User: A tyrosine sits amid isoleucines and leucines on a helical stretch of my target, a bacterial restriction endonuclease subunit S. What suits this surface?

Target: VLNNELLENGQIPVYSANVLDVFGFVNKEILQDYDNDSVLWGIDGDWMVGFIPKNKKFYPTDHCGVLRVDDTKINAKYISFILNEAGKKQGFSRKLRASIDRIKALRVKLPSLEFQDQIADITDKIEKKINEYKIELDRLEKEKEKILQKYLFS

Starting minibinder: GKKKSEEEERYEKNEPALRAFKRLYKELKRVLDEAEEEEEVAKKILKIMMKNGFDEEDIEEMLDLIRRLEKLIKDGRDLLDIIVDNYEAVKKQ

Modelled complex:
């Protein structure tokens, strides 16, 4: 997607290799439907995996891989976590592209849907807690420095 | 006893979830290690502040900072235990 194809008032978010951030907006569509949850990955760049719930329109560029899942058998959030771990194990990075052929070569064994749901829920909650701790620690470090700077310049 | 292949089959079946919990454990441990270092430094700074007659309000700010670090560390250690418990539960499935 070229920069001049993006619209200031577009309604459909564009995702490129950085699947965690909206690249821009357009009013055109490339996907035939939005009936399934979608798992996204960056084909090049730093390895990352994203998720788009069903019934949400989006436009993936040719730098964005898309996996559509049957939600009667597969929890898309679970698969996004598992794909993230599998890609890290394979070493997908700026030096090793996560091409569609390489993603297809990953052989993921699927447990029951109930297990997938449980794992997706608990790992998501744990990740959010860890991020909260990182933010608080950064804030505390800055507060400590402010106290010290007050006396260094007094 | 029991054959290695039985335990290896369970690892293979559950390996992606086990890897996720291991990654989460390592990331949290790194955060907690950093927080513990910050607490040690803050406590040393507090001693210096008290010896040198720093303003009471600044001493209380440093004490509050230390208490907040201690809470973060305690809550984080409890979360480490939760991660380990989930790892072990998955390993047995």
């Amino acid at each position: 997607v070229l920069n001049n194809e993006l619209l200031e008032n577009g309604q459909i978010p564009v995702y490129s290799a950085n699947v965690l951030d909206v690249f821009g907006f357009v009013n055109k569509e490339i996907l035939q439907d939005y009936d399934n949850d979608s798992v996204l990955w960056g084909i090049d760049g730093d390895w990352m995996v994203g998720f788009i719930p069903k019934n949400k329109k989006f436009y993936p560029t040719d730098h964005c891989g898309v996996l559509r899942v049957d939600d009667t058998k597969i929890n898309a959030k679970y698969i996004s976590f598992i794909l993230n771990e599998a890609g890290k194990k394979q070493g997908f990075s700026r030096k090793l592209r996560a091409s569609i052929d390489r993603i297809k070569a990953l052989r993921v064994k699927l447990p029951s849907l109930e297990f997938q749901d449980q794992i997706a829920d608990i790992t998501d909650k744990i990740e959010k807690k860890i991020n909260e701790y990182k933010i608080e620690l950064d804030r505390l470090e800055k507060e400590k420095e402010k106290i010290l700077q007050k006396y260094l310049f007094s | 006893g029991k054959k290695k292949s039985e335990e290896e089959e369970r690892y293979e079946k559950n390996e992606p979830a086990l890897r996720a919990f291991k990654r989460l454990y390592k990331e949290l441990k790194r955060v907690l290690d950093e927080a513990e270092e910050e607490e040690e430094v803050a406590k040393k700074i507090l001693k210096i502040m008290m010896k040198n007659g720093f303003d009471e309000e600044d001493i209380e700010e440093m004490l509050d900072l230390i208490r907040r670090l201690e809470k973060l560390i305690k809550d984080g250690r409890d979360l480490l235990d939760i991660i380990v418990d989930n790892y072990e539960a998955v390993k047995k499935q």

Expert: All structures here come from models, and binding effects are predicted from those interfaces rather than measured. Each step edits the binder and is compared with the reference, the best design so far.

User: Binder Leu65 rests against target Leu140, Glu143 and Lys144. How does L65P affect the favourability of binding?

Expert: It is predicted to be about unchanged, so the reference stays. Proline only grazes target Leu140, Glu143 and Ile147, and usually strains helices. The contacts don't explain this tolerance.

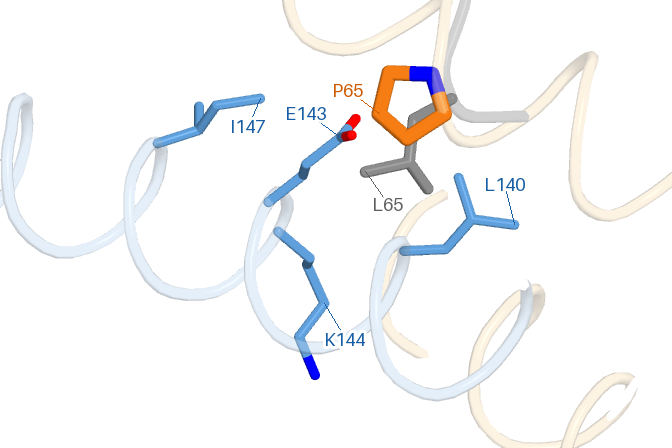
L65P, with the old side chain gray, the new one orange, and target Leu140, Glu143, Lys144 and Ile147 blue. Only one of the repeated predictions is pictured each time, with dashes for its possible hydrogen bonds; the text follows the consensus of the predictions, so the two can differ.

User: Binder Leu24 touches target Thr123, Ile126, Glu127 and Ile130. Is the L24Y version a better binder?

Expert: Yes, it is predicted to be better, and becomes the reference. Tyrosine keeps those neighbours, reaches target Phe81 and hydrogen-bonds to Glu127. Its ring and hydroxyl probably suit this partly greasy, partly polar patch.

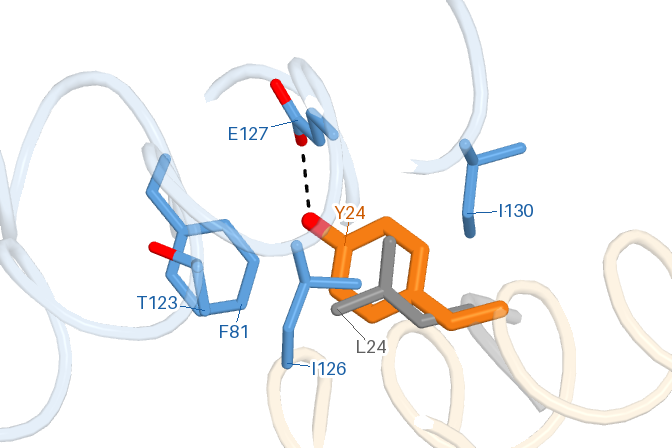
L24Y beside target Phe81, Thr123, Ile126, Glu127 and Ile130.

User: Binder Phe54, in a loop, leans on target Tyr151. True or false: F54L would outperform the reference.

Expert: False, a tie is predicted. Leucine also meets Tyr151, suggesting that this contact needs no aromatic ring.

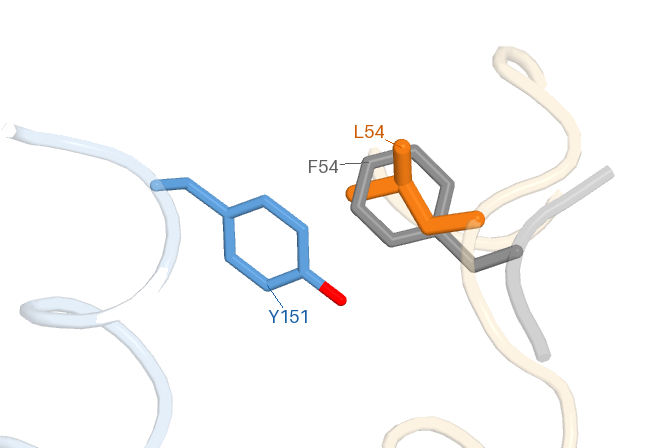
F54L beside target Tyr151.

User: Binder Glu38 forms a salt bridge with target Lys144 but lies against the like-charged Glu141. What does E38F do to binding?

Expert: Predicted binding hardly moves. Phenylalanine contacts target Leu140, Glu141 and Lys144, so added packing and reduced repulsion may offset the lost bridge.

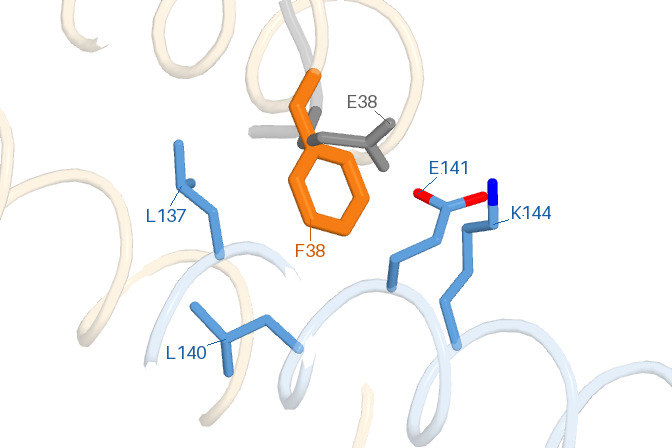
E38F among target Leu137, Leu140, Glu141 and Lys144.

User: Binder Glu27 touches target Ile130 and pairs with Lys134. Binder Arg68 touches target Leu140 and pairs with Glu136 and Glu143, while binder Gly76 skims target Tyr133. Does E27T+R68K+G76S bind better?

Expert: No, it is predicted to be on par. Threonine and serine make only glancing contact, and lysine keeps target Leu140 but sits near the positive Arg139. The old salt bridges disappear, though one from binder Glu61 to target Lys150 may compensate.

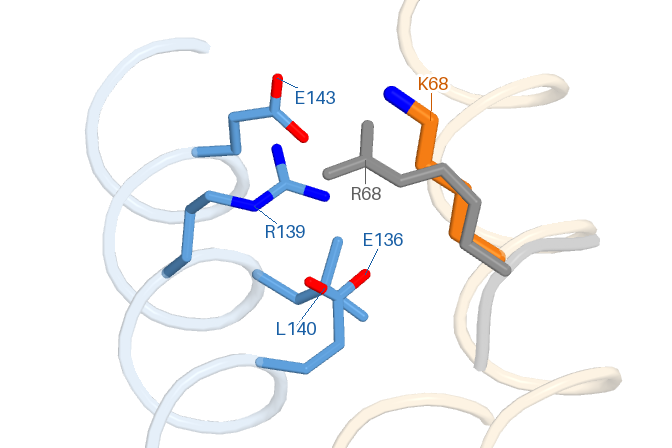
R68K among target Glu136, Arg139, Leu140 and Glu143.

User: Binder Glu38 still sits by target Glu141 and Lys144. True or false: E38W would beat the reference.

Expert: False, they are expected to tie. Tryptophan covers target Leu140, Glu141 and Lys144 and hydrogen-bonds to Glu141. As with phenylalanine, trading the salt bridge for a ring seems an even exchange.

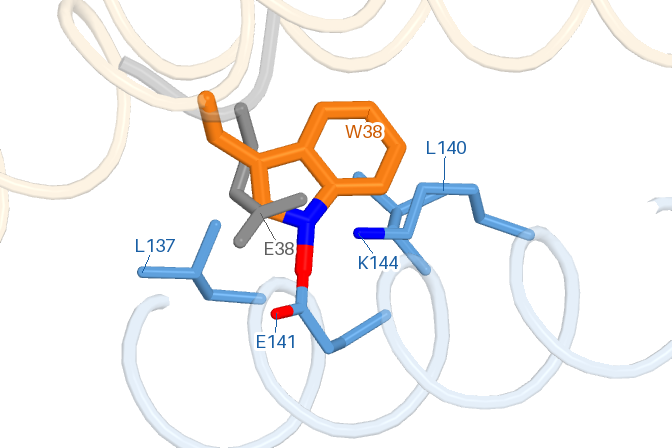
E38W among target Leu137, Leu140, Glu141 and Lys144.

User: Binder Arg23 pairs with target Glu85, near Lys88. Binder Glu34 and Glu38 lie near target Glu141, with Glu38 bridging to target Lys144. How does R23A+E34K+E38S affect favourability?

Expert: It goes down in the prediction. Alanine has no lasting contact, lysine brushes target Leu137, and serine hydrogen-bonds to target Glu141 and Lys144. Losing the arginine's bridge may matter, but that edit isn't isolated.

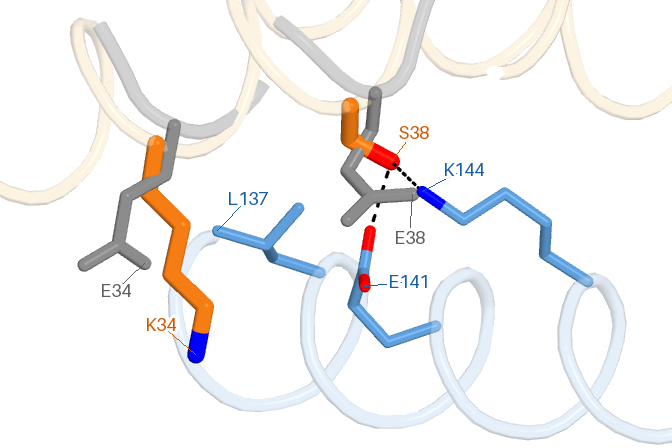
E38S and E34K beside target Leu137, Glu141 and Lys144.

User: Binder Pro16 touches target Ile82, Glu85 and Ala86, binder Tyr24 spans the target's Phe81 patch, and binder Val41 meets target Lys144. Is P16H+Y24L+V41I a better binder?

Expert: No, it is predicted to be poorer. Histidine loses target Glu85, isoleucine keeps Lys144, and leucine gives up Phe81 and the Glu127 hydrogen bond. Undoing the earlier gain probably contributes.

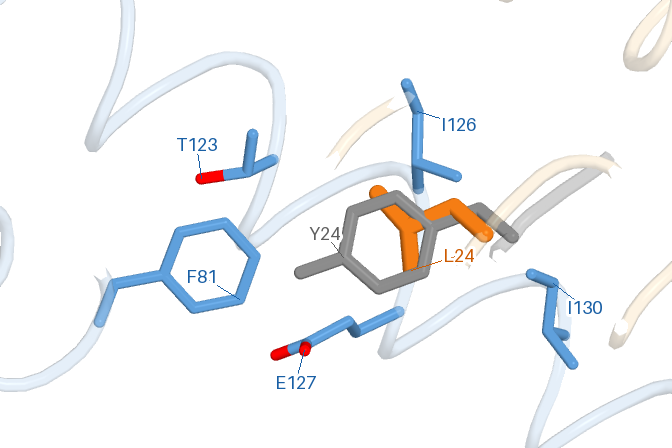
Y24L beside target Phe81, Thr123, Ile126, Glu127 and Ile130.

User: Binder Glu15 has no steady partner, binder Val31 touches target Tyr133 and Lys134, and binder Leu65 meets target Leu140, Glu143 and Lys144. True or false: E15D+V31L+L65Q would outperform the reference.

Expert: False, their modelled binding is level. Aspartate grazes target Lys109, leucine keeps valine's partners, and glutamine retains Leu140 and Glu143. Binder position 65 again appears tolerant.

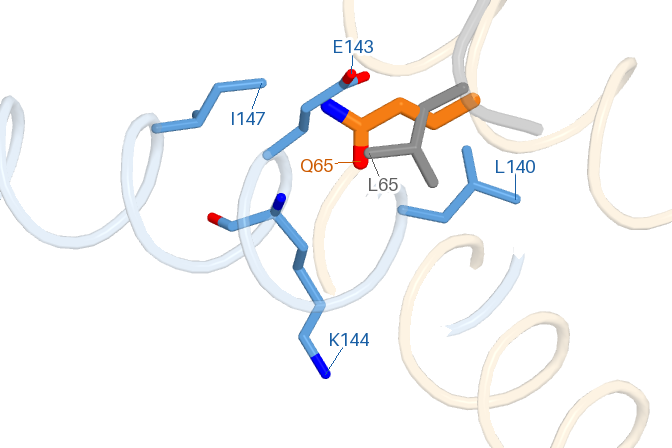
L65Q among target Leu140, Glu143, Lys144 and Ile147.

User: The binder's terminal Gln93 rests on target Phe115. Which way does Q93M move binding?

Expert: Binding is predicted to become less favourable. Methionine still touches Phe115, so local contacts don't explain the drop. Elsewhere, binder Asn14 loses its hydrogen bond to target Lys89.

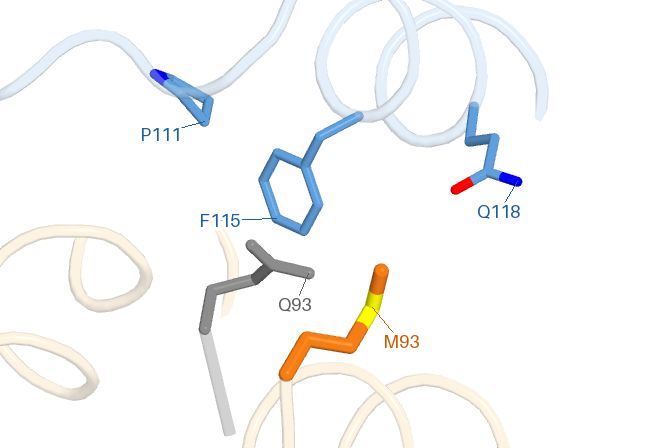
Q93M near target Pro111, Phe115 and Gln118.

User: Binder Glu27 lies on target Ile130 and bridges to Lys134. Does E27I make a better binder?

Expert: No, the two are computed to be comparable. Isoleucine only skims both residues, as threonine does, suggesting that this bridge adds little.

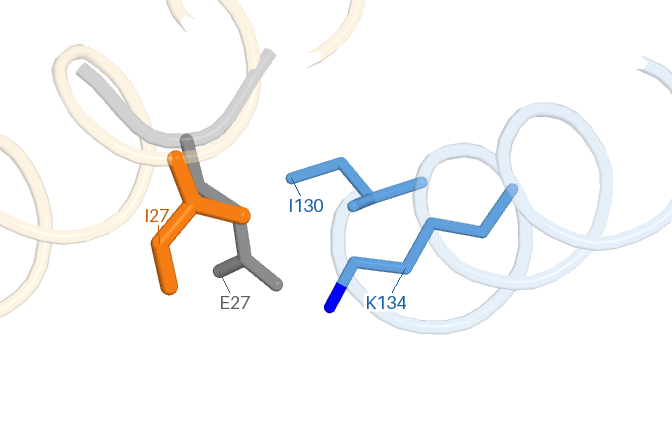
E27I beside target Ile130 and Lys134.

User: Binder Phe21 covers target Ile119, Thr123 and Ile126. Binder Leu28 meets target Ile130 and Tyr133, and binder Leu72 meets target Tyr133, Glu136 and Leu137. True or false: F21L+L28K+L72N would beat the reference.

Expert: False, it is predicted to underperform. The new leucine and asparagine make only faint contact, while lysine brings a charge against target Ile130 and Tyr133. Weaker hydrophobic packing is a likely cause, though no single edit can be blamed.

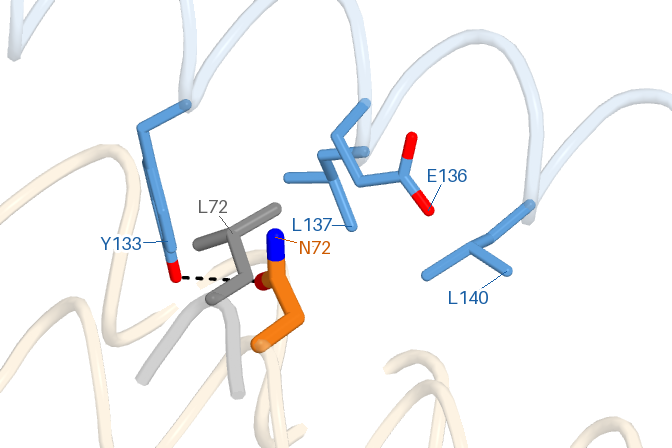
L72N among target Tyr133, Glu136, Leu137 and Leu140.

User: Binder Asn14 hydrogen-bonds to target Lys89. How does favourability respond to N14D?

Expert: It is essentially unaffected in the prediction. Aspartate forms a salt bridge with that lysine, perhaps worth no more than the hydrogen bond because water competes for the charges.

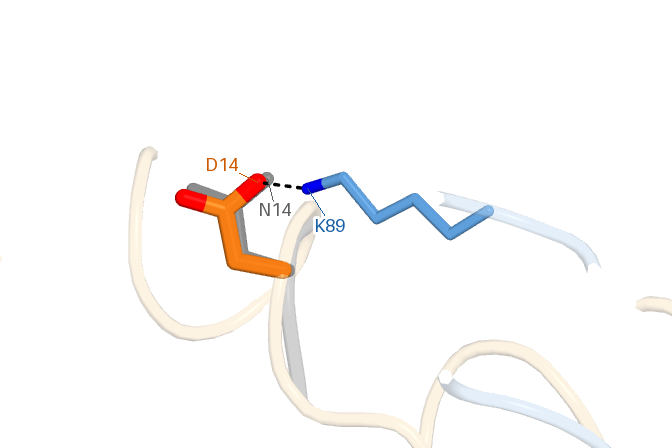
N14D beside target Lys89.

User: Binder Arg23 pairs with target Glu85, binder Tyr24 reaches target Phe81 and Glu127, and binder Arg68 pairs with target Glu136 and Glu143. Is R23E+Y24Q+R68K better than the reference?

Expert: No, poorer binding is predicted. Glutamate faces the like-charged Glu85, and lysine loses arginine's bridges. Glutamine touches target Thr123 and Ile126 and hydrogen-bonds to the Thr123 backbone, but drops tyrosine's other contacts. The charge reversal is a plausible, unproven cause.

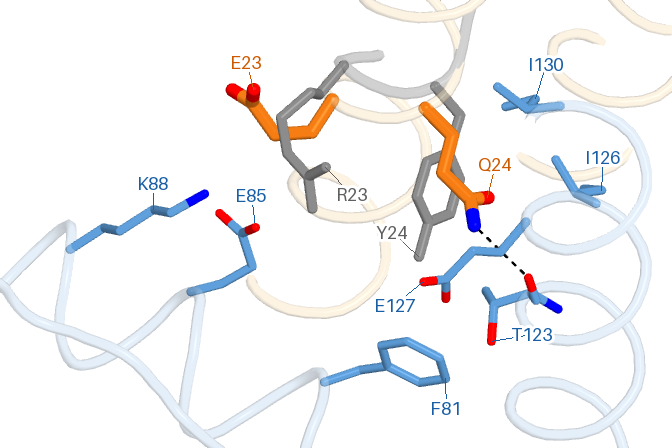
Y24Q and R23E near target Phe81, Glu85, Lys88, Thr123, Ile126 and Glu127.

User: Binder Tyr11 has no stable contact, binder Phe54 meets target Tyr151, and binder Asn86 meets target Ile122. True or false: Y11R+F54L+N86I would outperform the reference.

Expert: False, it is expected to bind less well. Arginine finds no partner and the others keep theirs, leaving the cause unclear. F54L alone ties, which points toward the other edits or the combination.

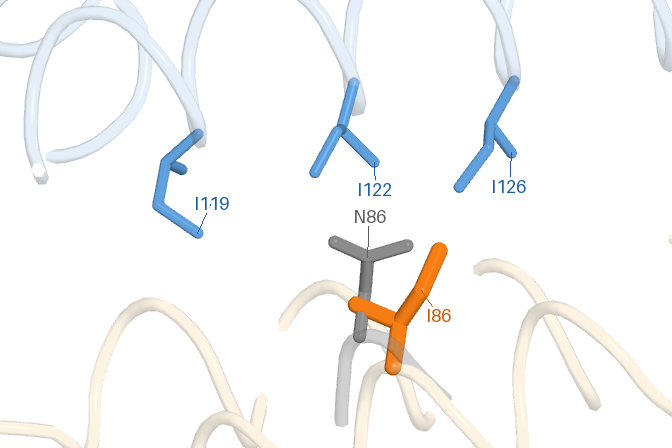
N86I beside target Ile119, Ile122 and Ile126.

User: Binder Arg19 bridges to target Glu85 but presses against the positive Lys89. Binder Tyr24 contacts target Phe81, Thr123, Ile126, Glu127 and Ile130, and binder Asp75 touches target Tyr133. How does R19M+Y24N+D75L affect favourability?

Expert: It is predicted to go up, making this the reference. Methionine rests on target Glu85, asparagine keeps only Ile126, and leucine grazes Tyr133. Target Lys89 loses a repelling neighbour and pairs with binder Glu15, which may help. No edit can take the credit alone, but tyrosine's extra contacts appear dispensable in this combination.

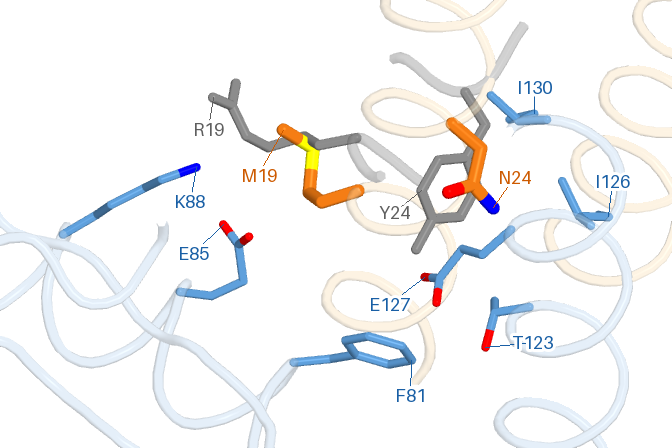
Y24N and R19M near target Phe81, Glu85, Thr123, Ile126, Glu127 and Ile130.

User: Which design is best overall?

Expert: The one carrying R19M+L24N+D75L relative to the start. It is predicted to bind far better than the starting design, with a confidently modelled interface.

Its sequence: GKKKSEEEERYEKNEPALMAFKRNYKELKRVLDEAEEEEEVAKKILKIMMKNGFDEEDIEEMLDLIRRLEKLIKLGRDLLDIIVDNYEAVKKQ

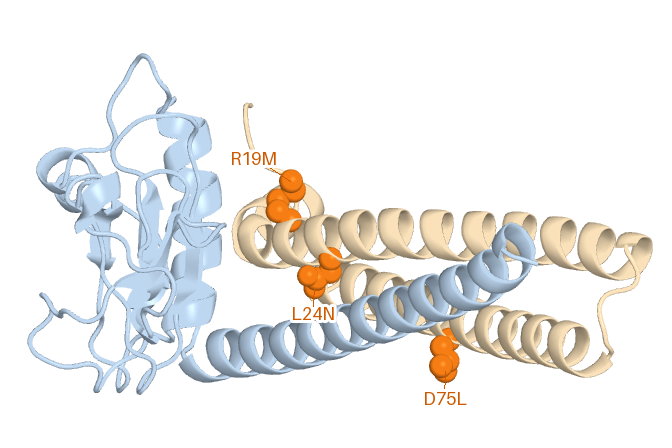
The final complex, with the target pale blue, the binder pale orange and side chains differing from the start as orange spheres.

User: What does this target want from a binder?

Expert: The predictions favour a hydrophobic face along the target's helix: binder Phe21 against target Ile119, Ile122 and Ile126, binder Leu28 against target Ile130, and binder Leu72 against target Tyr133 and Leu137. At binder position 54, either phenylalanine or leucine serves against target Tyr151.

Near target Glu85, they favour keeping binder Arg23, since both combinations replacing it fare worse. Tyrosine beats leucine at binder position 24, yet asparagine there, together with Met19 and Leu75, does better still.

Binder positions 27 and 65 appear tolerant, while aromatic rings at 38 or a negative charge at 14 bring no predicted gain. The predictions argue against methionine at 93, against Y11R+F54L+N86I, and against shrinking Phe21 while making Leu28 and Leu72 polar.